A surface that mixes acidic side chains with prolines and small nonpolar patches poses a chemical problem: a binder must cover the nonpolar parts without stripping water from charges it cannot pair. The site considered here lies on a phage gp6-like head-tail connector protein from Micrococcales, and the binder is a nanobody (VHH).

Target sequence, possibly a single domain: MGDIRLLSLTIRLNDEECRTMVAMHIPEPGPLPLDKITADLRRLAGDLADRFTGVATVAQDSDTGVVEGADVVPTAQGAVRVWWMHSAEDIIVGVGDAPGWELPRTAASVEVVRAILDAAAAGLVEVGKGRGITTYRVRTPDGEAREDTHEGFLGVLLTMPWKARLRWENATPFAAGLTHN

Starting nanobody: EVQLVESGGGLVQPGGSLRLSCAASRFDFHYYRMYWVRQAPGKGLEWVSEISPGGKRKKYPDSVKGRFTISRDNAKNTLYLQMNSLRPEDTAVYYCAAEEYYFRGGKIVRTNYRGQGTLVTVSS

The two are predicted to dock like this:
């Protein structure tokens, strides 16, 4: 009980030093495939960096050749960031601070990433804000409604009835003239 | 101060069942890919199961496939491992672990967390 009880009550494995030691013992997904999906997502990020010069930053990064992604951060106040990451297992795309949508690693999924980005850039995102909660509704041409929610620590504690208390606004386009009617 | 706390371990006879729980606090549980790993006496860590943040994808090594089931309840911030048909070689300390990737300053950051573990002993 002594050492085990102390360890069970006090050990936190949550910083970069502990991550390095623990990560060597947790299985990783296989290496990122260098396939057409990877090439298409890299090309998308490059095209966006050119397209959004002066109105958004596009940062690409890779973690150890296992996970790769891009973060598209607009400068206009009220515009919603879009990000994606992918691995050998899947593609994850998201808006704002919400967790994102898990997609299979296919060409159709790359088109979903493009559609969500185009929608956000055009301001076709509704943002519902409440106490510690932000919900995003993305409208894309394919007709699929996509909704995602970020809950902060306080929002988890104060849940009912949280949807009735959201204030909804349309997101701002990344730049004037990107609006789709 | 991310905190993962395992429970549900104990002594069980071969062929028995146990359900492990992992309570998560002080982070947004639904963002995280979650894992169960175990360490048998005198051995290294062995991956036991993995579940995606949305709960849609579940993975198992052959050593436990068909006997163990991972699940998560994102509303309760809790991860589970149902272990059936337990064998003496399943004796180990079981840890839950979390992994998150996110952007910070234009770079992907990977964060891993592990709990303190819960002991499972399968013995006559």
């Amino acid at each position: 009980m002594g050492d085990i009880r102390l360890l069970s009550l006090t050990i936190r494995l949550n910083d970069e030093e502990c991550r390095t030691m623990v990560a060597m013992h947790i299985p990783e997904p296989g290496p990122l495939p260098l396939d057409k999906i990877t090439a298409d997502l890299r090309r998308l990020a490059g095209d966006l960096a050119d397209r959004f010069t002066g109105v958004a930053t596009v940062a690409q990064d890779s973690d150890t050749g296992v996970v790769e992604g891009a973060d598209v951060v607009p400068t206009a106040q009220g515009a919603v960031r879009v990000w994606w990451m992918h691995s050998a297992e899947d593609i994850i795309v998201g808006v704002g601070d919400a967790p994102g949508w898990e997609l299979p690693r296919t060409a159709a999924s790359v088109e979903v990433v493009r559609a969500i980005l185009d929608a956000a850039a055009a301001g076709l995102v509704e943002v519902g804000k409440g106490r510690g909660i932000t919900t995003y509704r993305v409208r894309t041409p394919d007709g699929e409604a996509r909704e995602d929610t970020h809950e902060g620590f306080l929002g988890v504690l104060l849940t009912m009835p949280w949807k009735a208390r959201l204030r909804w606004e349309n997101a701002t386009p990344f730049a004037a003239g990107l609006t789709h009617n | 101060e991310v905190q993962l706390v395992e429970s549900g371990g104990g002594l069980v006879q071969p062929g028995g069942s146990l359900r492990l729980s992992c309570a998560a606090s002080r982070f947004d549980f639904h963002y995280y890919r979650m894992y169960w790993v175990r360490q048998a006496p005198g051995k290294g860590l062995e991956w036991v199961s993995e579940i995606s943040p949305g709960g849609k994808r579940k993975k198992y090594p052959d050593s436990v496939k068909g006997r163990f089931t991972i699940s998560r309840d994102n509303a309760k911030n809790t991860l589970y491992l149902q272990m059936n048909s337990l064998r003496p070689e399943d004796t180990a300390v079981y840890y839950c672990a979390a992994e998150e990737y996110y952007f910070r300053g234009g770079k992907i950051v990977r964060t891993n967390y592990r709990g303190q573990g819960t002991l499972v002993t399968v013995s006559s």

All structures here are computed, and every effect on binding is a prediction drawn from them, with none measured. Numbering is sequential along each chain and follows no antibody scheme. Each variant is made from and ranked against the current lead, initially the starting nanobody. All substitutions are in the binder.

## Trial 1: T111Y

T111Y, in CDR3, leaves predicted binding about the same. The threonine has no stable target partner, and the tyrosine only grazes target L6. As the nanobody repositions, its R57 meets target E89 and its F103 meets target D61, but its R33 loses a salt bridge to target D90. These changes may offset one another, and T111 stays.

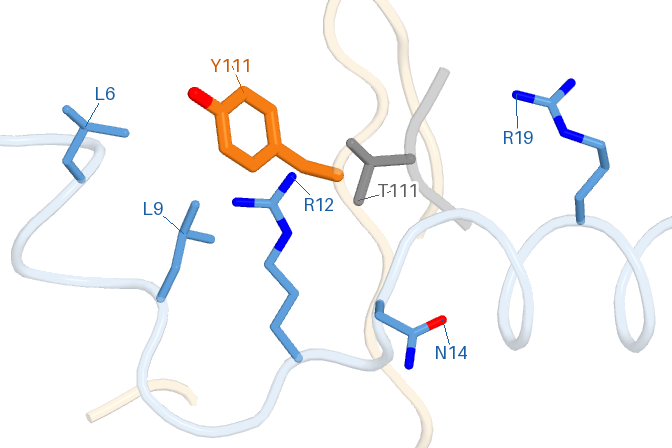
T111Y near target L6, L9 and R12, with the old side chain gray, the new one orange and target residues blue. Here and below, any dashes link polar atoms that lie close in one sampled model; some don't hold up in repeat predictions, and the text doesn't count them.

## Trial 2: I108N

With I108N in CDR3, predicted binding is far weaker. The isoleucine rests against target D61, D63, V67, E68 and M85 while its backbone hydrogen-bonds to D61. The variant cannot be placed reliably, so its contacts are unknown. Polar asparagine is probably a poor match for the target's valine and methionine, and I108 is retained.

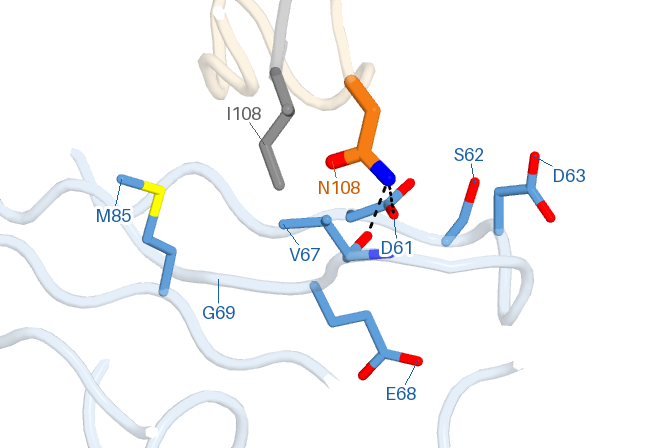
I108N with target D61, D63, V67, E68 and M85.

## Trial 3: F103Y and N112E

The CDR3 pair F103Y and N112E comes out behind in the prediction. In the current lead, F103 lies across target G69, A70, D71 and M85, and N112 touches target R19. The variant's placement is uncertain. Burying a hydroxyl or adding a negative charge could each be costly, but the effects cannot be separated. Neither substitution is kept.

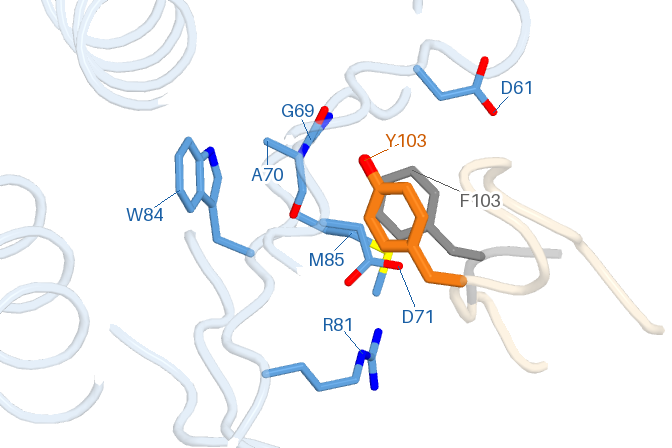
F103Y with target G69, A70, D71 and M85.

## Trial 4: G106D

G106D, in CDR3, comes out ahead in the prediction. Glycine and aspartate alike only brush target A59, Q60 and D61, so local contacts do not explain the gain. The nanobody settles differently, bringing its framework Y95 against target M24, and an effect on loop shape is possible. This variant becomes the current lead.

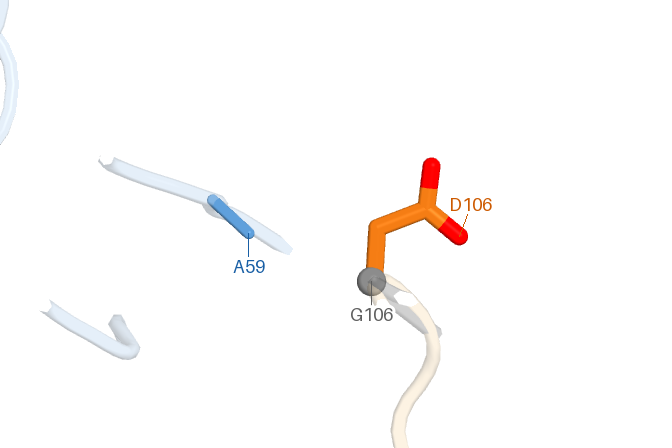
G106D beside target A59.

## Trial 5: T111L

Predicted binding is weaker with T111L in CDR3. Neither residue holds a lasting target contact, but the binder moves and its A97 leaves target I26. Since the larger tyrosine is tolerated here, size alone is an unlikely cause, and the effect appears indirect. The current lead keeps T111.

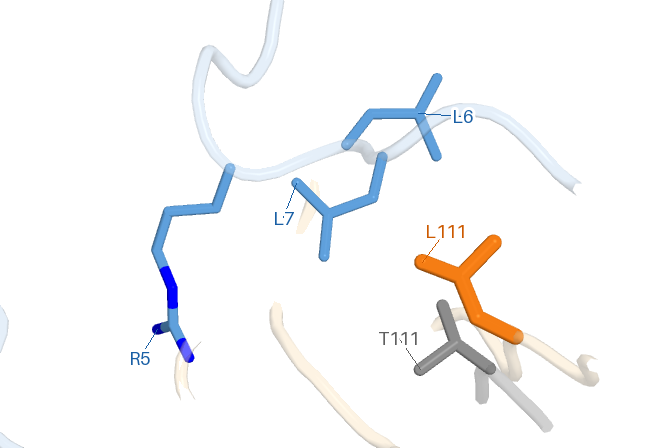
T111L with target R5, L6 and L7.

## Trial 6: R57V and Y113S

Combining R57V in CDR2 with Y113S in CDR3 puts the variant behind in the prediction. R57 hydrogen-bonds to the backbone of target E89 and leans on E89 and P104, whereas valine scarcely reaches target E89 and E102. Y113 has no consistent partner, and serine just grazes target M21. Binder Y95 and A97 also separate from target M24 and I26. Lost reach at position 57 is a plausible cause, though not an isolated one, and both substitutions are dropped.

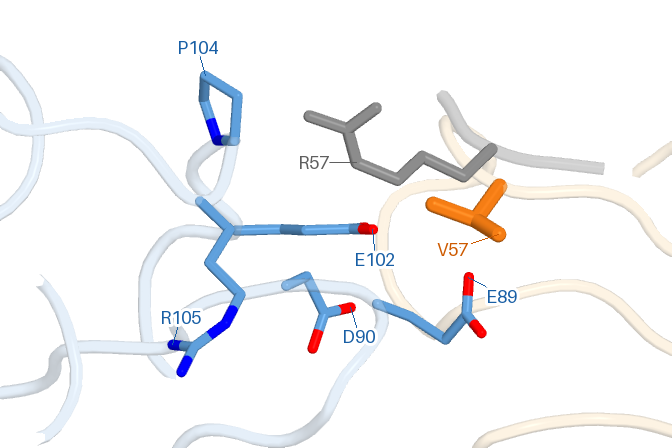
R57V with target E89, E102 and P104.

## Trial 7: Y31N

Y31N, in CDR1, comes out about level in the prediction. The tyrosine hydrogen-bonds to target H150 and the backbone of target D97, and covers A98 and P99. Asparagine keeps only the P99 contact. The complex rearranges and sheds other contacts, but binder Y35 meets target P27 and binder K107 forms a salt bridge with target D63, which may compensate. Y31 remains.

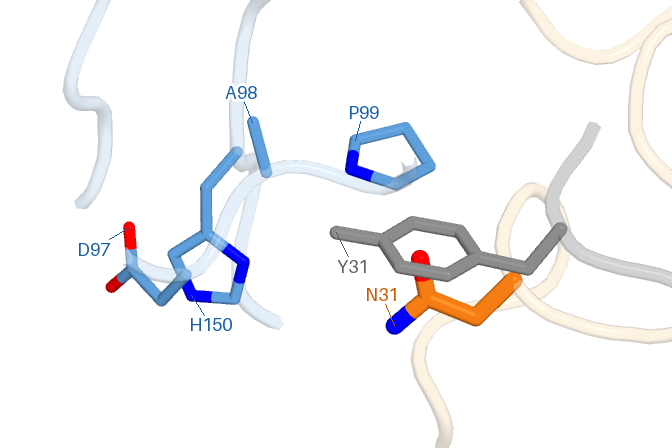
Y31N with target D97, A98, P99 and H150.

## Trial 8: N112D

The CDR3 substitution N112D weakens predicted binding. In the current lead the asparagine lightly touches target I26, while aspartate finds no regular partner. In the altered pose, binder R57 gains a salt bridge to target E89 and binder Y95 loses target M24. Together with trial 3, this suggests that negative charge is unwelcome at position 112, although no contact shows why. N112 is retained.

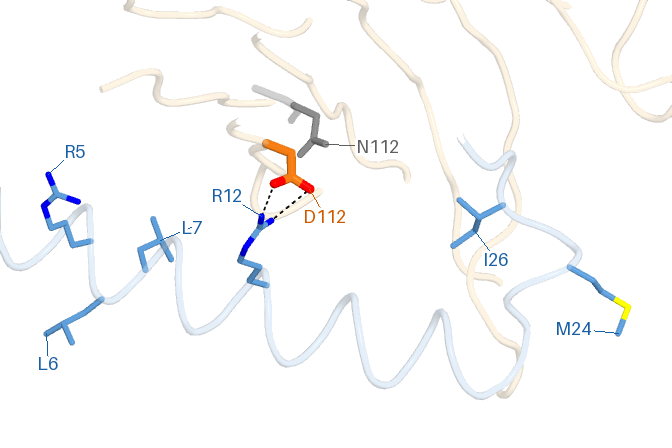
N112D with target R12, M24 and I26.

## Trial 9: Y102Q and Y113W

With Y102Q and Y113W, both in CDR3, predicted binding is essentially unchanged. Position 102 skims target M85 before and after, and position 113 stays unengaged, which may explain the tolerance. Around target D63, a salt bridge from binder K107 replaces contacts from binder Y101 and I108, and binder Y95 parts from target M24. The current lead stands.

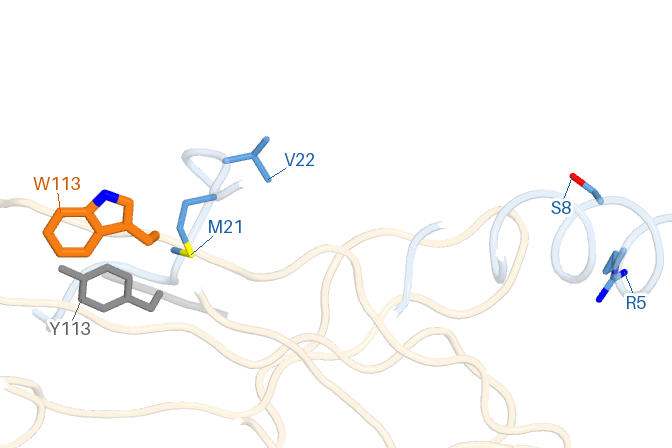
Y113W with target R5, S8, M21 and V22.

## Trial 10: R57F

Predicted binding is stronger with R57F in CDR2. The arginine's hydrogen bond to the target E89 backbone disappears, and the phenyl ring lies against target D90, E102, L103 and P104. Despite the nearby acids, a broad nonpolar face seems to suit this leucine and proline patch better than a flexible cation. The contact changes elsewhere match those of the neutral trial 9, which points to the ring as the source of the gain. R57F joins G106D in the current lead.

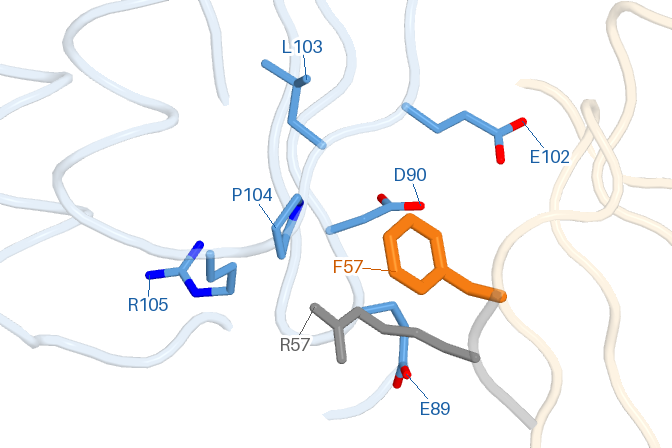
R57F with target E89, D90, E102, L103 and P104.

## Trial 11: F57L and G105D

F57L in CDR2, paired with G105D in CDR3, comes out behind in the prediction. Leucine loses target L103 and P104 and makes only glancing contact with D90 and E102. Position 105 gives up its faint touch on target A59, which binder D106 now meets more fully, and binder K56 loses a hydrogen bond to the target E102 backbone. The result fits a preference for a ring at position 57, though G105D may contribute. Neither is carried forward.

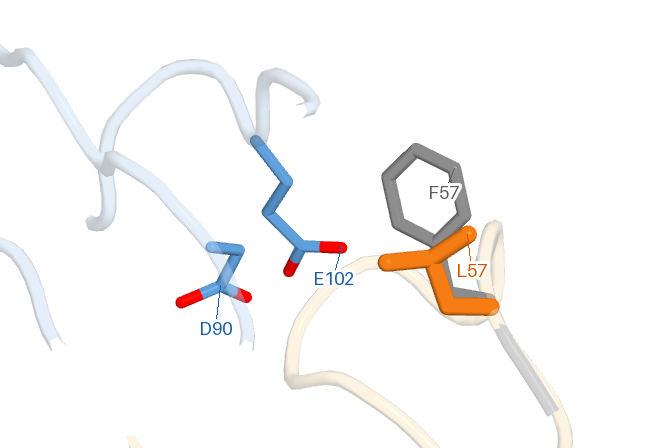
F57L with target D90 and E102, the old binder superimposed on the new pose.

## Trial 12: E99V

The CDR3 substitution E99V strengthens predicted binding. The glutamate only brushes target P29, and the valine only brushes target I26. In the starting complex, however, E99 sits near target E28, so removing its charge may relieve repulsion or lower the cost of shedding water. The adjusted pose also brings binder L45 against target A23 and binder K59 against target E89. V99 enters the current lead.

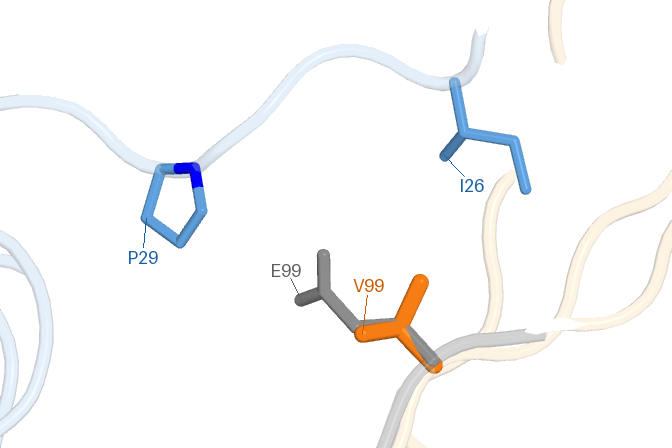
E99V with target I26 and P29.

## Trial 13: K58I

K58I, in CDR2, makes no clear difference to predicted binding. Neither side chain engages the target consistently, which probably explains the indifference to charge. Binder Y35 picks up target P27 while binder L45 releases target A23. The substitution is not kept.

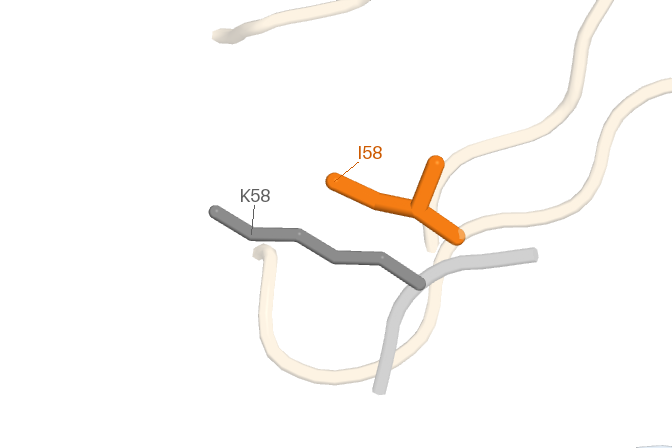
K58I, with no target residue near enough to be drawn.

## Trial 14: H30G and R104D

Together, H30G in CDR1 and R104D in CDR3 come out roughly even with the current lead in the prediction. The histidine rests on target E151 and hydrogen-bonds to its backbone, whereas glycine merely grazes target P99. Position 104 has no stable partner with either charge. Binder D28 and L45 also lose their links to target F153 and A23. These contacts appear dispensable, unless the two substitutions offset each other. The current lead is unchanged.

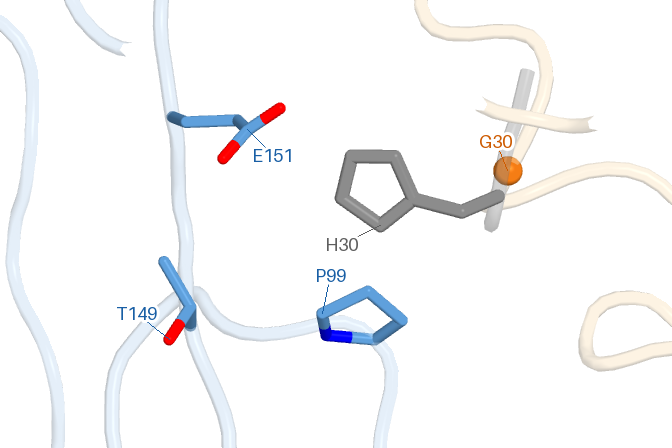
H30G with target P99, T149 and E151.

## Trial 15: K58I and D106G

Predicted binding holds about steady when K58I in CDR2 accompanies the CDR3 reversion D106G. Position 58 remains unengaged, and position 106 still skims target A59, Q60 and D61. Binder P53 loses target I92, and the binder K56 backbone loses a hydrogen bond to target E102. The earlier advantage of D106 may therefore depend on the surrounding sequence. The current lead keeps K58 and D106.

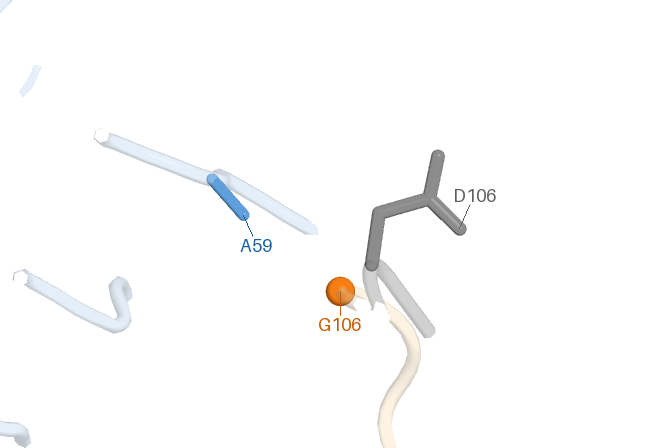
D106G beside target A59.

## Trial 16: Y31L

With Y31L in CDR1, the variant falls behind in the prediction. Leucine retains target P99 but loses A98 and the hydrogen bonds to D97 and H150. As the binder moves, its L45 and Y101 leave target A23 and P29. Asparagine forfeits the same hydrogen bonds without penalty in an earlier background, so the difference may lie in polarity or in the lack of compensating contacts here. Y31 stays.

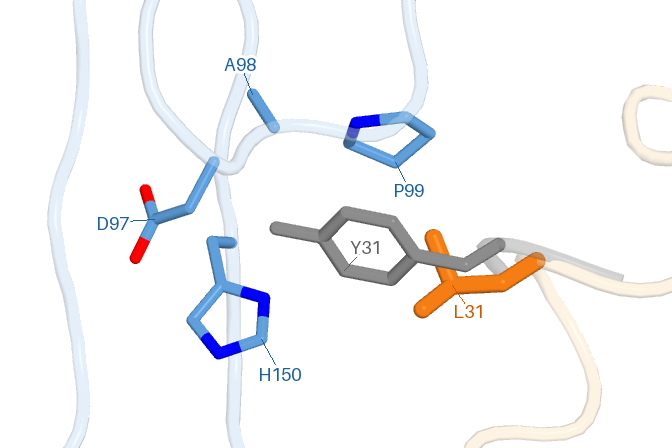
Y31L with target D97, A98, P99 and H150.

## Trial 17: H30K and E100R

H30K in CDR1, paired with E100R in CDR3, comes out ahead in the prediction. Lysine trades the histidine's hold on target E151 for contact with target P99 and a hydrogen bond to the target T149 backbone. Position 100 has no lasting partner in either form. Binder Y35 gains target P27, while binder D28, L45 and A97 lose contacts. Both substitutions make the nanobody more positive, which may suit this acidic site, but neither can be credited alone. Both are kept.

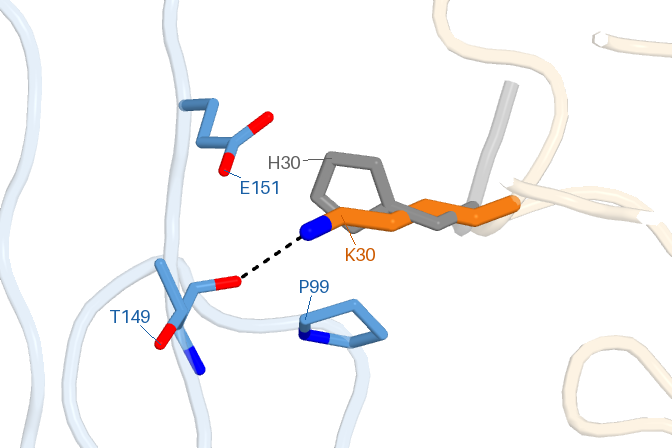
H30K with target P99, T149 and E151.

## The final design

The best design overall carries H30K, R57F, E99V, E100R and G106D. Its predicted binding is far stronger than that of the starting nanobody, and its interface is modeled with confidence.

Final sequence: EVQLVESGGGLVQPGGSLRLSCAASRFDFKYYRMYWVRQAPGKGLEWVSEISPGGKFKKYPDSVKGRFTISRDNAKNTLYLQMNSLRPEDTAVYYCAAVRYYFRGDKIVRTNYRGQGTLVTVSS

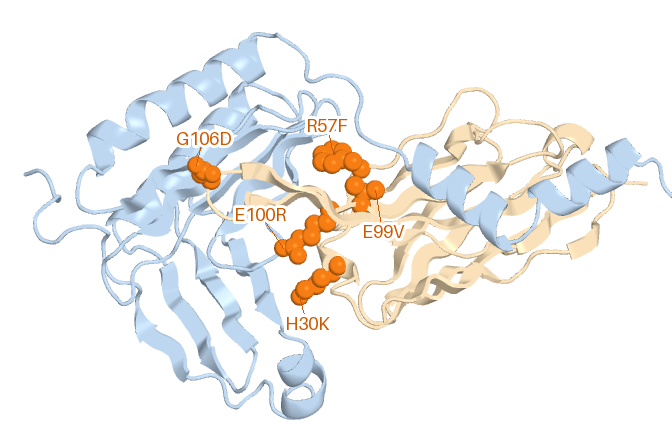
The final complex, with the target pale blue, the binder pale orange and side chains that differ from the start as orange spheres.

## What the target wants from a binder

The predictions favor nonpolar anchors surrounded by polar partners for the target's acids. The best-supported anchors are binder I108, against target V67 and M85, and an aromatic ring at binder position 57, against target L103 and P104. Binder Y101 and F103 extend the CDR3 surface, and framework V37, L45 and R114 contact the target stretch from V22 to P27.

Around these, binder R33, K59 and K107 form salt bridges with target D90, E89 and the D61/D63 pair, respectively, while binder S52, G54 and K56 hydrogen-bond to target E102. None of these polar partners is tested by substitution. Near target P99, the predictions accept tyrosine or asparagine at binder position 31. They prefer valine to glutamate at binder position 99 and favor K30 and R100 as a pair. Binder position 58 is tolerant, and the benefit of D106 appears to depend on context.

The predictions argue most strongly against asparagine at binder position 108, and also against aspartate at 112 and leucine at 31 or 111. On the less certain evidence of paired substitutions, they disfavor smaller aliphatic side chains at position 57.